# Fitting a minibinder to an orchid gag domain-containing protein

The target is a retrotransposon gag domain-containing protein from the orchid Dendrobium catenatum; the sequence may cover just one domain.

Target sequence: MFRDWYVPMTARRSMQDKFNRLVQGDGTIIEYEAEFTMLSRYASHLIPNTEEKFHRFLCGLRDSIRQPLVPLGIKDYSTLVERA

The site is mostly helical and mixes nonpolar side chains with a few charged ones. The binder has 70 residues and three helices.

Starting binder: EEEEEEEVEAKEREVIAKLRRQKVDARVLERIVKVMKRFLRESEEGESPRFRRFLVALIRALERYLRRLS

Predicted complex (target, then binder):
């Protein structure tokens, strides 16, 4: 707990990996949003702009919420392979 | 500009139509709107003007839709 403001390079890499795999899953949107916000701090250098950050947030949403929102901007990512 | 506006309107209509069909929970949509507003505030000058216009338009549309549900 008192190590929350010091992150070794390997732990930083692990947090980035967690961000890349983050999904809402069975959690609430509030829980997902909190986790996304926390982990995105470790990925801010990998996400070049707010639009891409928003698209990644949408991509991790529970399917019942995500499907209606697909037109919003998954276009740039989802059109590639539907696996990212 | 007119081409971009038409594209935004088309996306907006598609999103709203899908939300109506699936009857997504209003409380969830309220949270999504708050998230969209946060992303809009985080967006910097010069960053994706089309994206910003779309968010503004969609936020308005979602708030309008939410009022119909209440």
């Amino acid at each position: 707990m008192f190590r929350d403001w010091y992150v070794p390079m390997t732990a930083r890499r692990s947090m980035q990996d967690k961000f890349n795999r983050l999904v809402q899953g069975d959690g609430t949107i509030i829980e997902y949003e909190a986790e996304f916000t926390m982990l995105s701090r470790y990925a801010s250098h990998l996400i070049p702009n707010t639009e891409e950050k928003f698209h990644r947030f949408l991509c991790g949403l529970r399917d019942s919420i995500r499907q209606p929102l697909v037109p919003l901007g998954i276009k740039d990512y989802s059109t590639l392979v539907e696996r990212a | 500009e007119e081409e971009e506006e038409e594209e935004v309107e088309a996306k907006e209509r598609e999103v709203i139509a899908k939300l109506r069909r699936q009857k997504v929970d209003a409380r969830v949509l309220e949270r999504i709107v708050k998230v969209m507003k946060r992303f809009l505030r985080e967006s910097e000058e010069g960053e994706s003007p089309r994206f910003r216009r779309f968010l503004v338009a969609l936020i308005r549309a979602l708030e309008r839709y939410l009022r119909r549900l209440s």

All structures and binding effects described here are predicted, and none was measured. Every change is made in the binder, and each variant is compared with the parent, the best design up to that point.

## Along the first two helices

Q: Is E7S/K11L/Q22L/F39M expected to increase affinity for the target?

A: No; a large decrease is expected. The variant cannot be placed reliably, so its contacts are unknown. In the parent, Phe39 of helix 2 lies against the target's Thr50, Lys53, Phe54 and Phe57, while the other changed residues touch little or nothing. Losing that broad ring is a plausible cause.

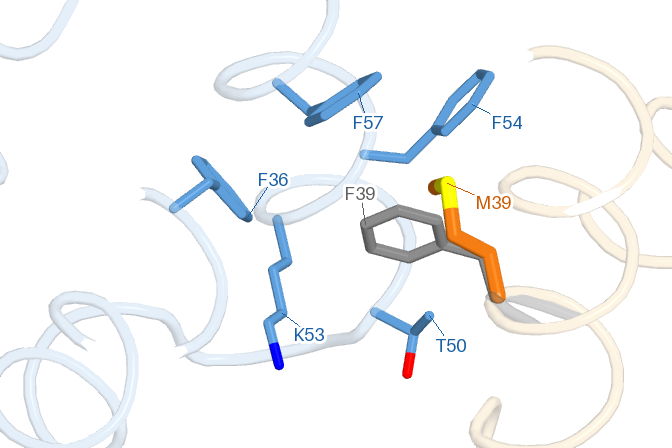
F39M, laid onto the parent's pose beside target Lys53, Phe54 and Phe57, with the old side chain gray, the new one orange and target residues blue. These views use one predicted model apiece and draw its polar contacts as dashes; some don't hold up in repeat predictions, and the text doesn't count them.

Q: Is the interaction likely to be reinforced by K11R/L29S/R31E/F54L?

A: Yes, likely reinforced, and this becomes the parent. In helix 1, Lys11 only grazed the target's Pro71 and Leu72; arginine rests on both and hydrogen-bonds to the Pro71 backbone. That may outweigh two losses: binder position 31 gives up its salt bridge to target Glu33, and binder Leu54 hardly reaches target Leu72. Binder Ser29 makes no lasting contact.

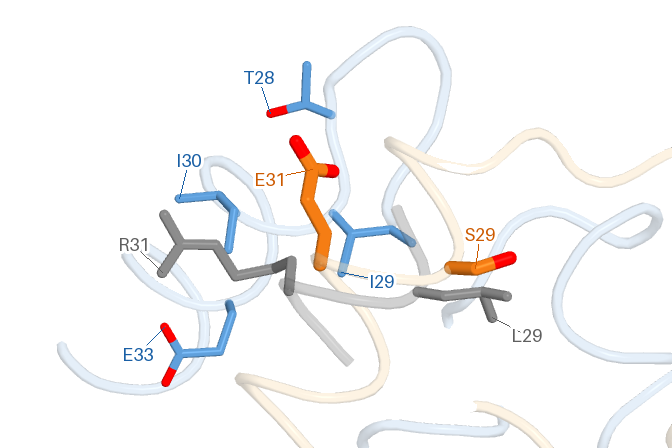
R31E and L29S, with target Ile29, Ile30 and Glu33.

Q: Rate R11I/E14D/V15L/E31L as positive, negative or null for affinity.

A: Negative, most likely. The binder's Ile11 still meets target Pro71 but cannot supply arginine's hydrogen bond, a possible cause. Its shorter Asp14 only brushes Pro71, its Leu15 trades target Leu72 for Leu69, and its Leu31 keeps glutamate's neighbors.

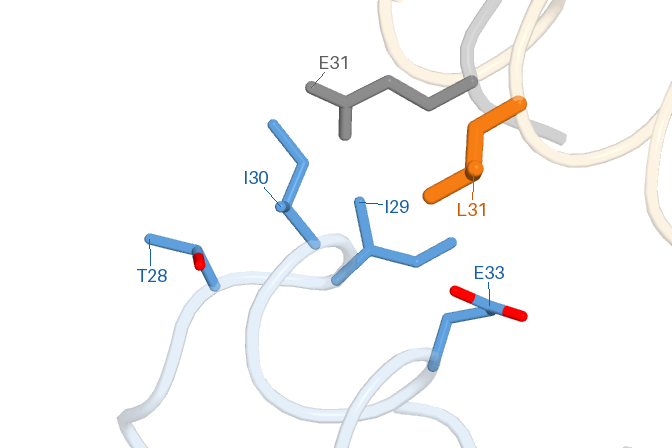
E31L, with target Ile29, Ile30 and Glu33.

## Helix 2 and the loop after it

Q: Would L19M/S48E be a step backward for this binder?

A: Yes, predicted binding worsens. Binder Met19 touches target Pro68 as leucine did. In the loop, Glu48 gains a hydrogen bond to the backbone of target Glu51 but brings a negative charge near that residue's own. Binder Glu47 also loses its hold on target Thr50, so the exchange may be a poor one.

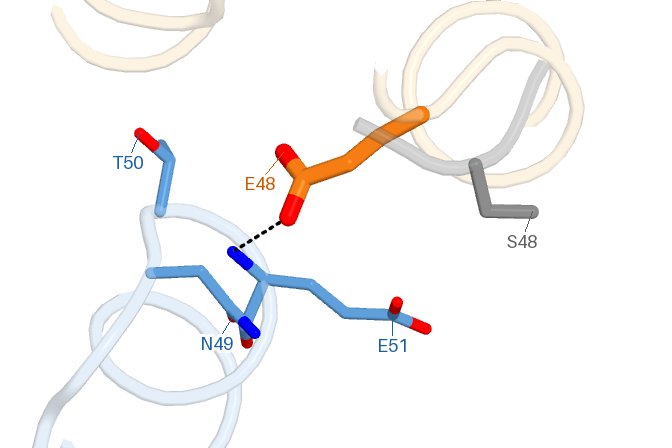
S48E, with target Asn49, Thr50 and Glu51.

Q: Is E12A/E14W/I32S/L55N expected to increase affinity?

A: No; a large decrease is expected, and no dependable pose emerges. The parent's Ile32 sits against target Ile29 and Ile65, and its Leu55 against target Phe54. Polar replacements probably cover these oily surfaces poorly, though the other changes may contribute.

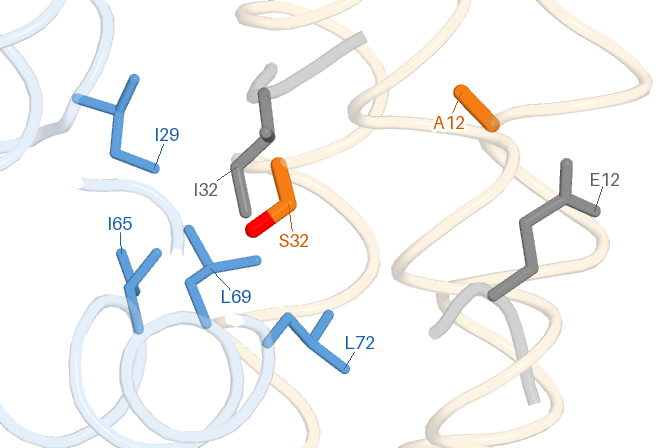
I32S and E12A, with target Ile29, Ile65, Leu69 and Leu72.

Q: Is the interaction likely to be reinforced by E14Q/I32L/K34I/S43A?

A: Yes, likely reinforced, and these changes carry forward. The binder's Gln14, Leu32 and Ala43 keep their predecessors' contacts, and its Ile34 just reaches target Ile30. Elsewhere, binder Val15 gains target Leu69, and binder Glu31 hydrogen-bonds to the backbone of target Ile30. The helices may simply seat better, with no single change identifiable as the cause.

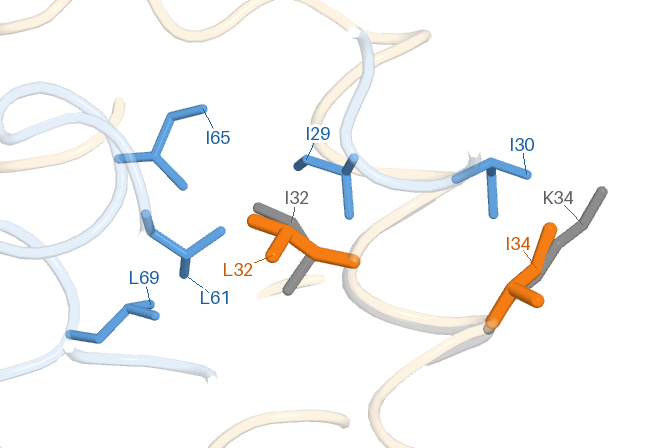
I32L and K34I, with target Ile29, Ile30, Ile65 and Leu69.

Q: Rate S48D/A61E for affinity: positive, negative or null?

A: Strongly negative, most likely. Binder Asp48 replaces a neutral serine near target Glu51, again pairing like charges. Binder Glu61, in helix 3, has no lasting contact, and Arg11 loses its hydrogen bond to target Pro71. Repulsion would fit both acids tried at position 48, though neither was tried alone.

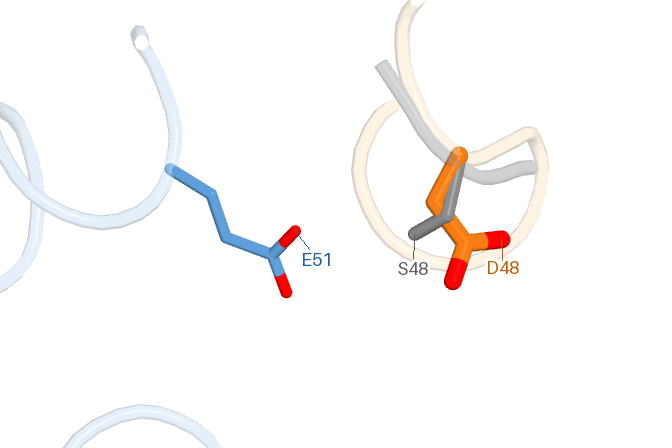
S48D, with target Glu51.

Q: Would E47I/F51L be a step backward?

A: Yes, predicted binding worsens sharply. Binder Glu47 hydrogen-bonded to the side chain and backbone of target Thr50; isoleucine can only lean on it. At binder position 51, leucine keeps target Glu51 and Phe54 and reaches Ile74, but leaves Thr50. The weaker grip on that threonine may matter more than removing an acid near target Glu51.

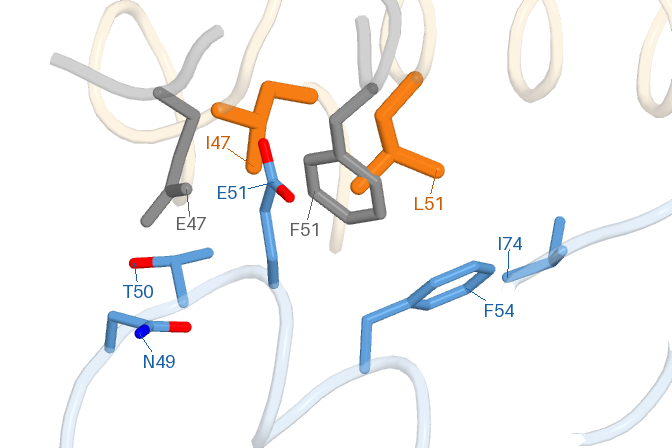
F51L and E47I, with target Thr50, Glu51, Phe54 and Ile74.

## The flanks of the interface

Q: Is E31K/A61L expected to increase affinity?

A: No; a decrease is expected. Binder Glu31 accepted hydrogen bonds from the backbone of target Ile29 and Ile30, which lysine cannot do. Binder Leu61 stays clear of the target. Helix 1 finds new contacts at target Leu80 and Arg83 while its Arg11 loses the bond to Pro71, suggesting a shifted pose.

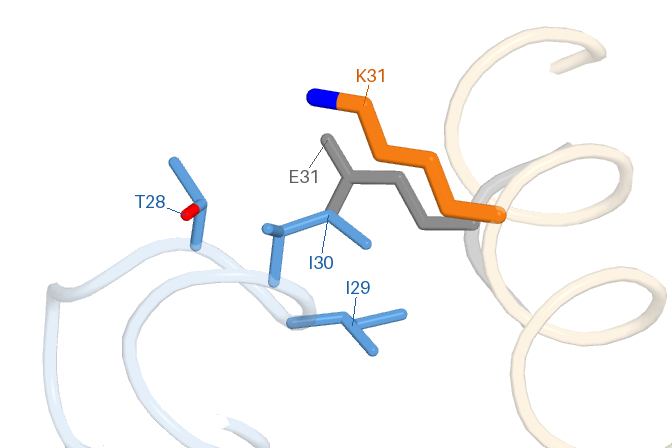
E31K, with target Thr28, Ile29 and Ile30.

Q: Is the interaction likely to be reinforced by E1S/G46N?

A: Yes, likely reinforced, making this the new parent. Neither the binder's first residue nor loop position 46 touches the target consistently, before or after, so the contacts do not explain the gain.

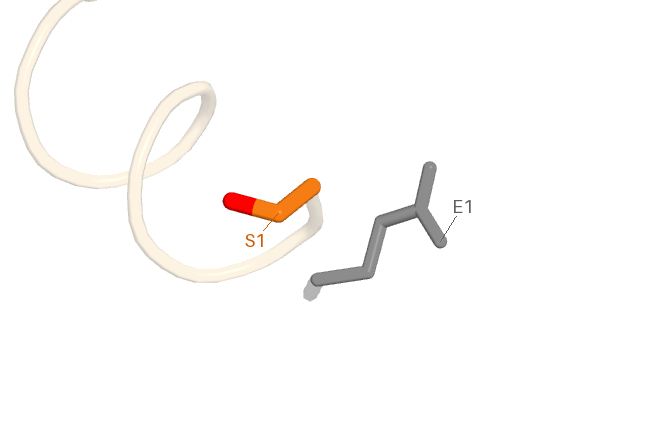
E1S, with the old binder laid onto the new pose and no target residue close enough to draw.

Q: Is V35I/E42L positive, negative or null for affinity?

A: Strongly negative, most likely. In helix 2, Ile35 keeps valine's contacts with target Glu33 and Phe57 and adds Ile29. Binder Leu42 makes a backbone hydrogen bond to target Thr50 but forfeits glutamate's salt bridge to Lys53. That loss may contribute, as may looser contact between helix 1 and the target's Pro68, Leu69 and Pro71.

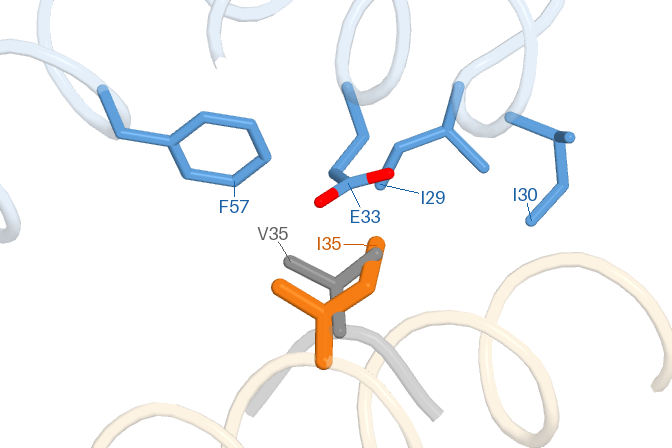
V35I, with target Ile29, Glu33 and Phe57.

Q: Would V15M/V35F/R38K/E42Q be a step backward?

A: Yes, predicted binding worsens. Binder Val15 nestled among target Pro68, Leu69, Pro71 and Leu72, whereas methionine keeps only the leucines. The binder's neutral Gln42 cannot form the salt bridge to target Lys53. Its Phe35 and Lys38 retain the earlier contacts, making positions 15 and 42 the likelier causes.

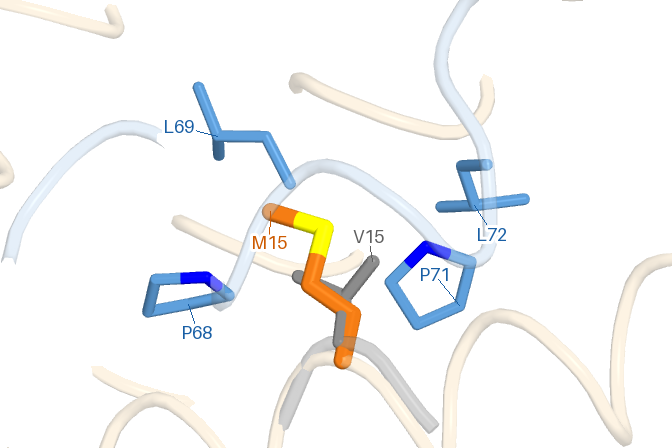
V15M, with target Pro68, Leu69, Pro71 and Leu72.

## The nonpolar center and its rim

Q: Is E31V/F39H expected to increase affinity?

A: No; a large decrease is expected, with no trustworthy pose to inspect. At binder position 31, valine cannot make glutamate's hydrogen bonds. At position 39, histidine is a smaller, more polar ring, presumably less suited to the target's Phe54 and Phe57.

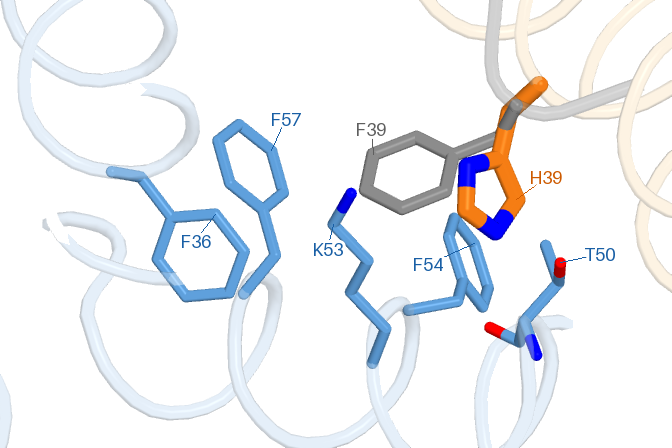
F39H, laid onto the parent's pose beside target Lys53, Phe54 and Phe57.

Q: Is the interaction likely to be reinforced by E12V/K18R/E31D/F39N?

A: No, likely undermined. Binder Arg18 adds a hydrogen bond to the backbone of target Gln67, and Val12 stays peripheral. However, binder Asp31 loses glutamate's backbone hydrogen bonds, perhaps through shorter reach, and Asn39 keeps only target Phe54. These losses seem to outweigh the gain.

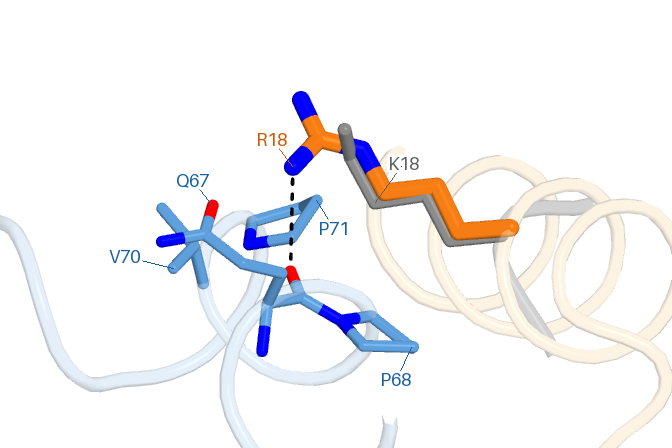
K18R, with target Gln67, Pro68 and Pro71.

Q: Rate V15W/V24T/L32Y/F51R as positive, negative or null for affinity.

A: Strongly negative, most likely, and the binding pose is unresolved. Large rings at binder positions 15 and 32 may crowd places that valine and leucine filled well. Binder Arg51 also puts a charge where phenylalanine met the target's Phe54.

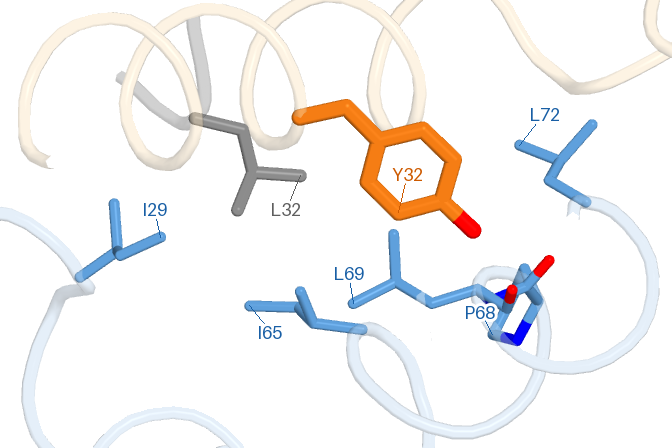
L32Y, with target Ile29, Ile65 and Leu69.

Q: Would L19W/V24F/L55W/L58Q be a step backward?

A: Yes, predicted binding worsens greatly. Binder Gln58 hydrogen-bonds to the backbone of target Leu72 but abandons leucine's contacts with Phe54 and Leu69. The bulky rings at binder positions 19, 24 and 55 all reach the target, yet Arg11, Gln14 and Val15 each lose contact area. The added bulk may be levering helix 1 away.

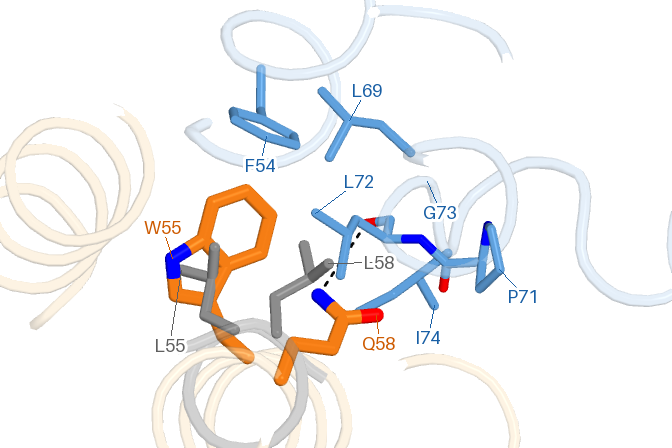
L58Q and L55W, with target Phe54, Leu69 and Leu72.

## What the target wants

The best design combines K11R/L29S/R31E/F54L, E14Q/I32L/K34I/S43A and E1S/G46N. It is predicted to bind far better than the start, with a confidently modelled interface.

Final binder: SEEEEEEVEARERQVIAKLRRQKVDARVSEELVIVMKRFLREAEENESPRFRRLLVALIRALERYLRRLS

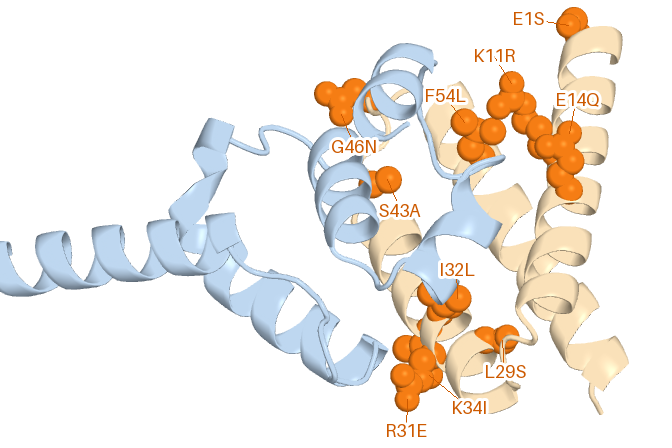
The final complex, with the target pale blue, the binder pale orange and side chains that differ from the start as orange spheres.

Because changes came in groups, each position's preference is an inference. The predictions favor a nonpolar center: binder Phe39 and Phe51 against target Phe54, compact valines at 15 and 35, and leucines at 32, 55 and 58. Together these cover the target's Ile29, Phe54, Phe57, Ile65 and Pro68-to-Leu72 stretch.

Around that center, they favor long polar side chains. Binder Arg11 reaches the backbone of target Pro71, Glu31 the backbone of Ile29 and Ile30, and Glu47 the side chain and backbone of Thr50. Binder Arg38 and Glu42 pair with the target's Glu33 and Lys53.

The predictions disfavor acids at binder position 48, replacing Phe39, polar or oversized residues in the nonpolar center, and trading the rim's hydrogen bonds and salt bridges for nonpolar contact.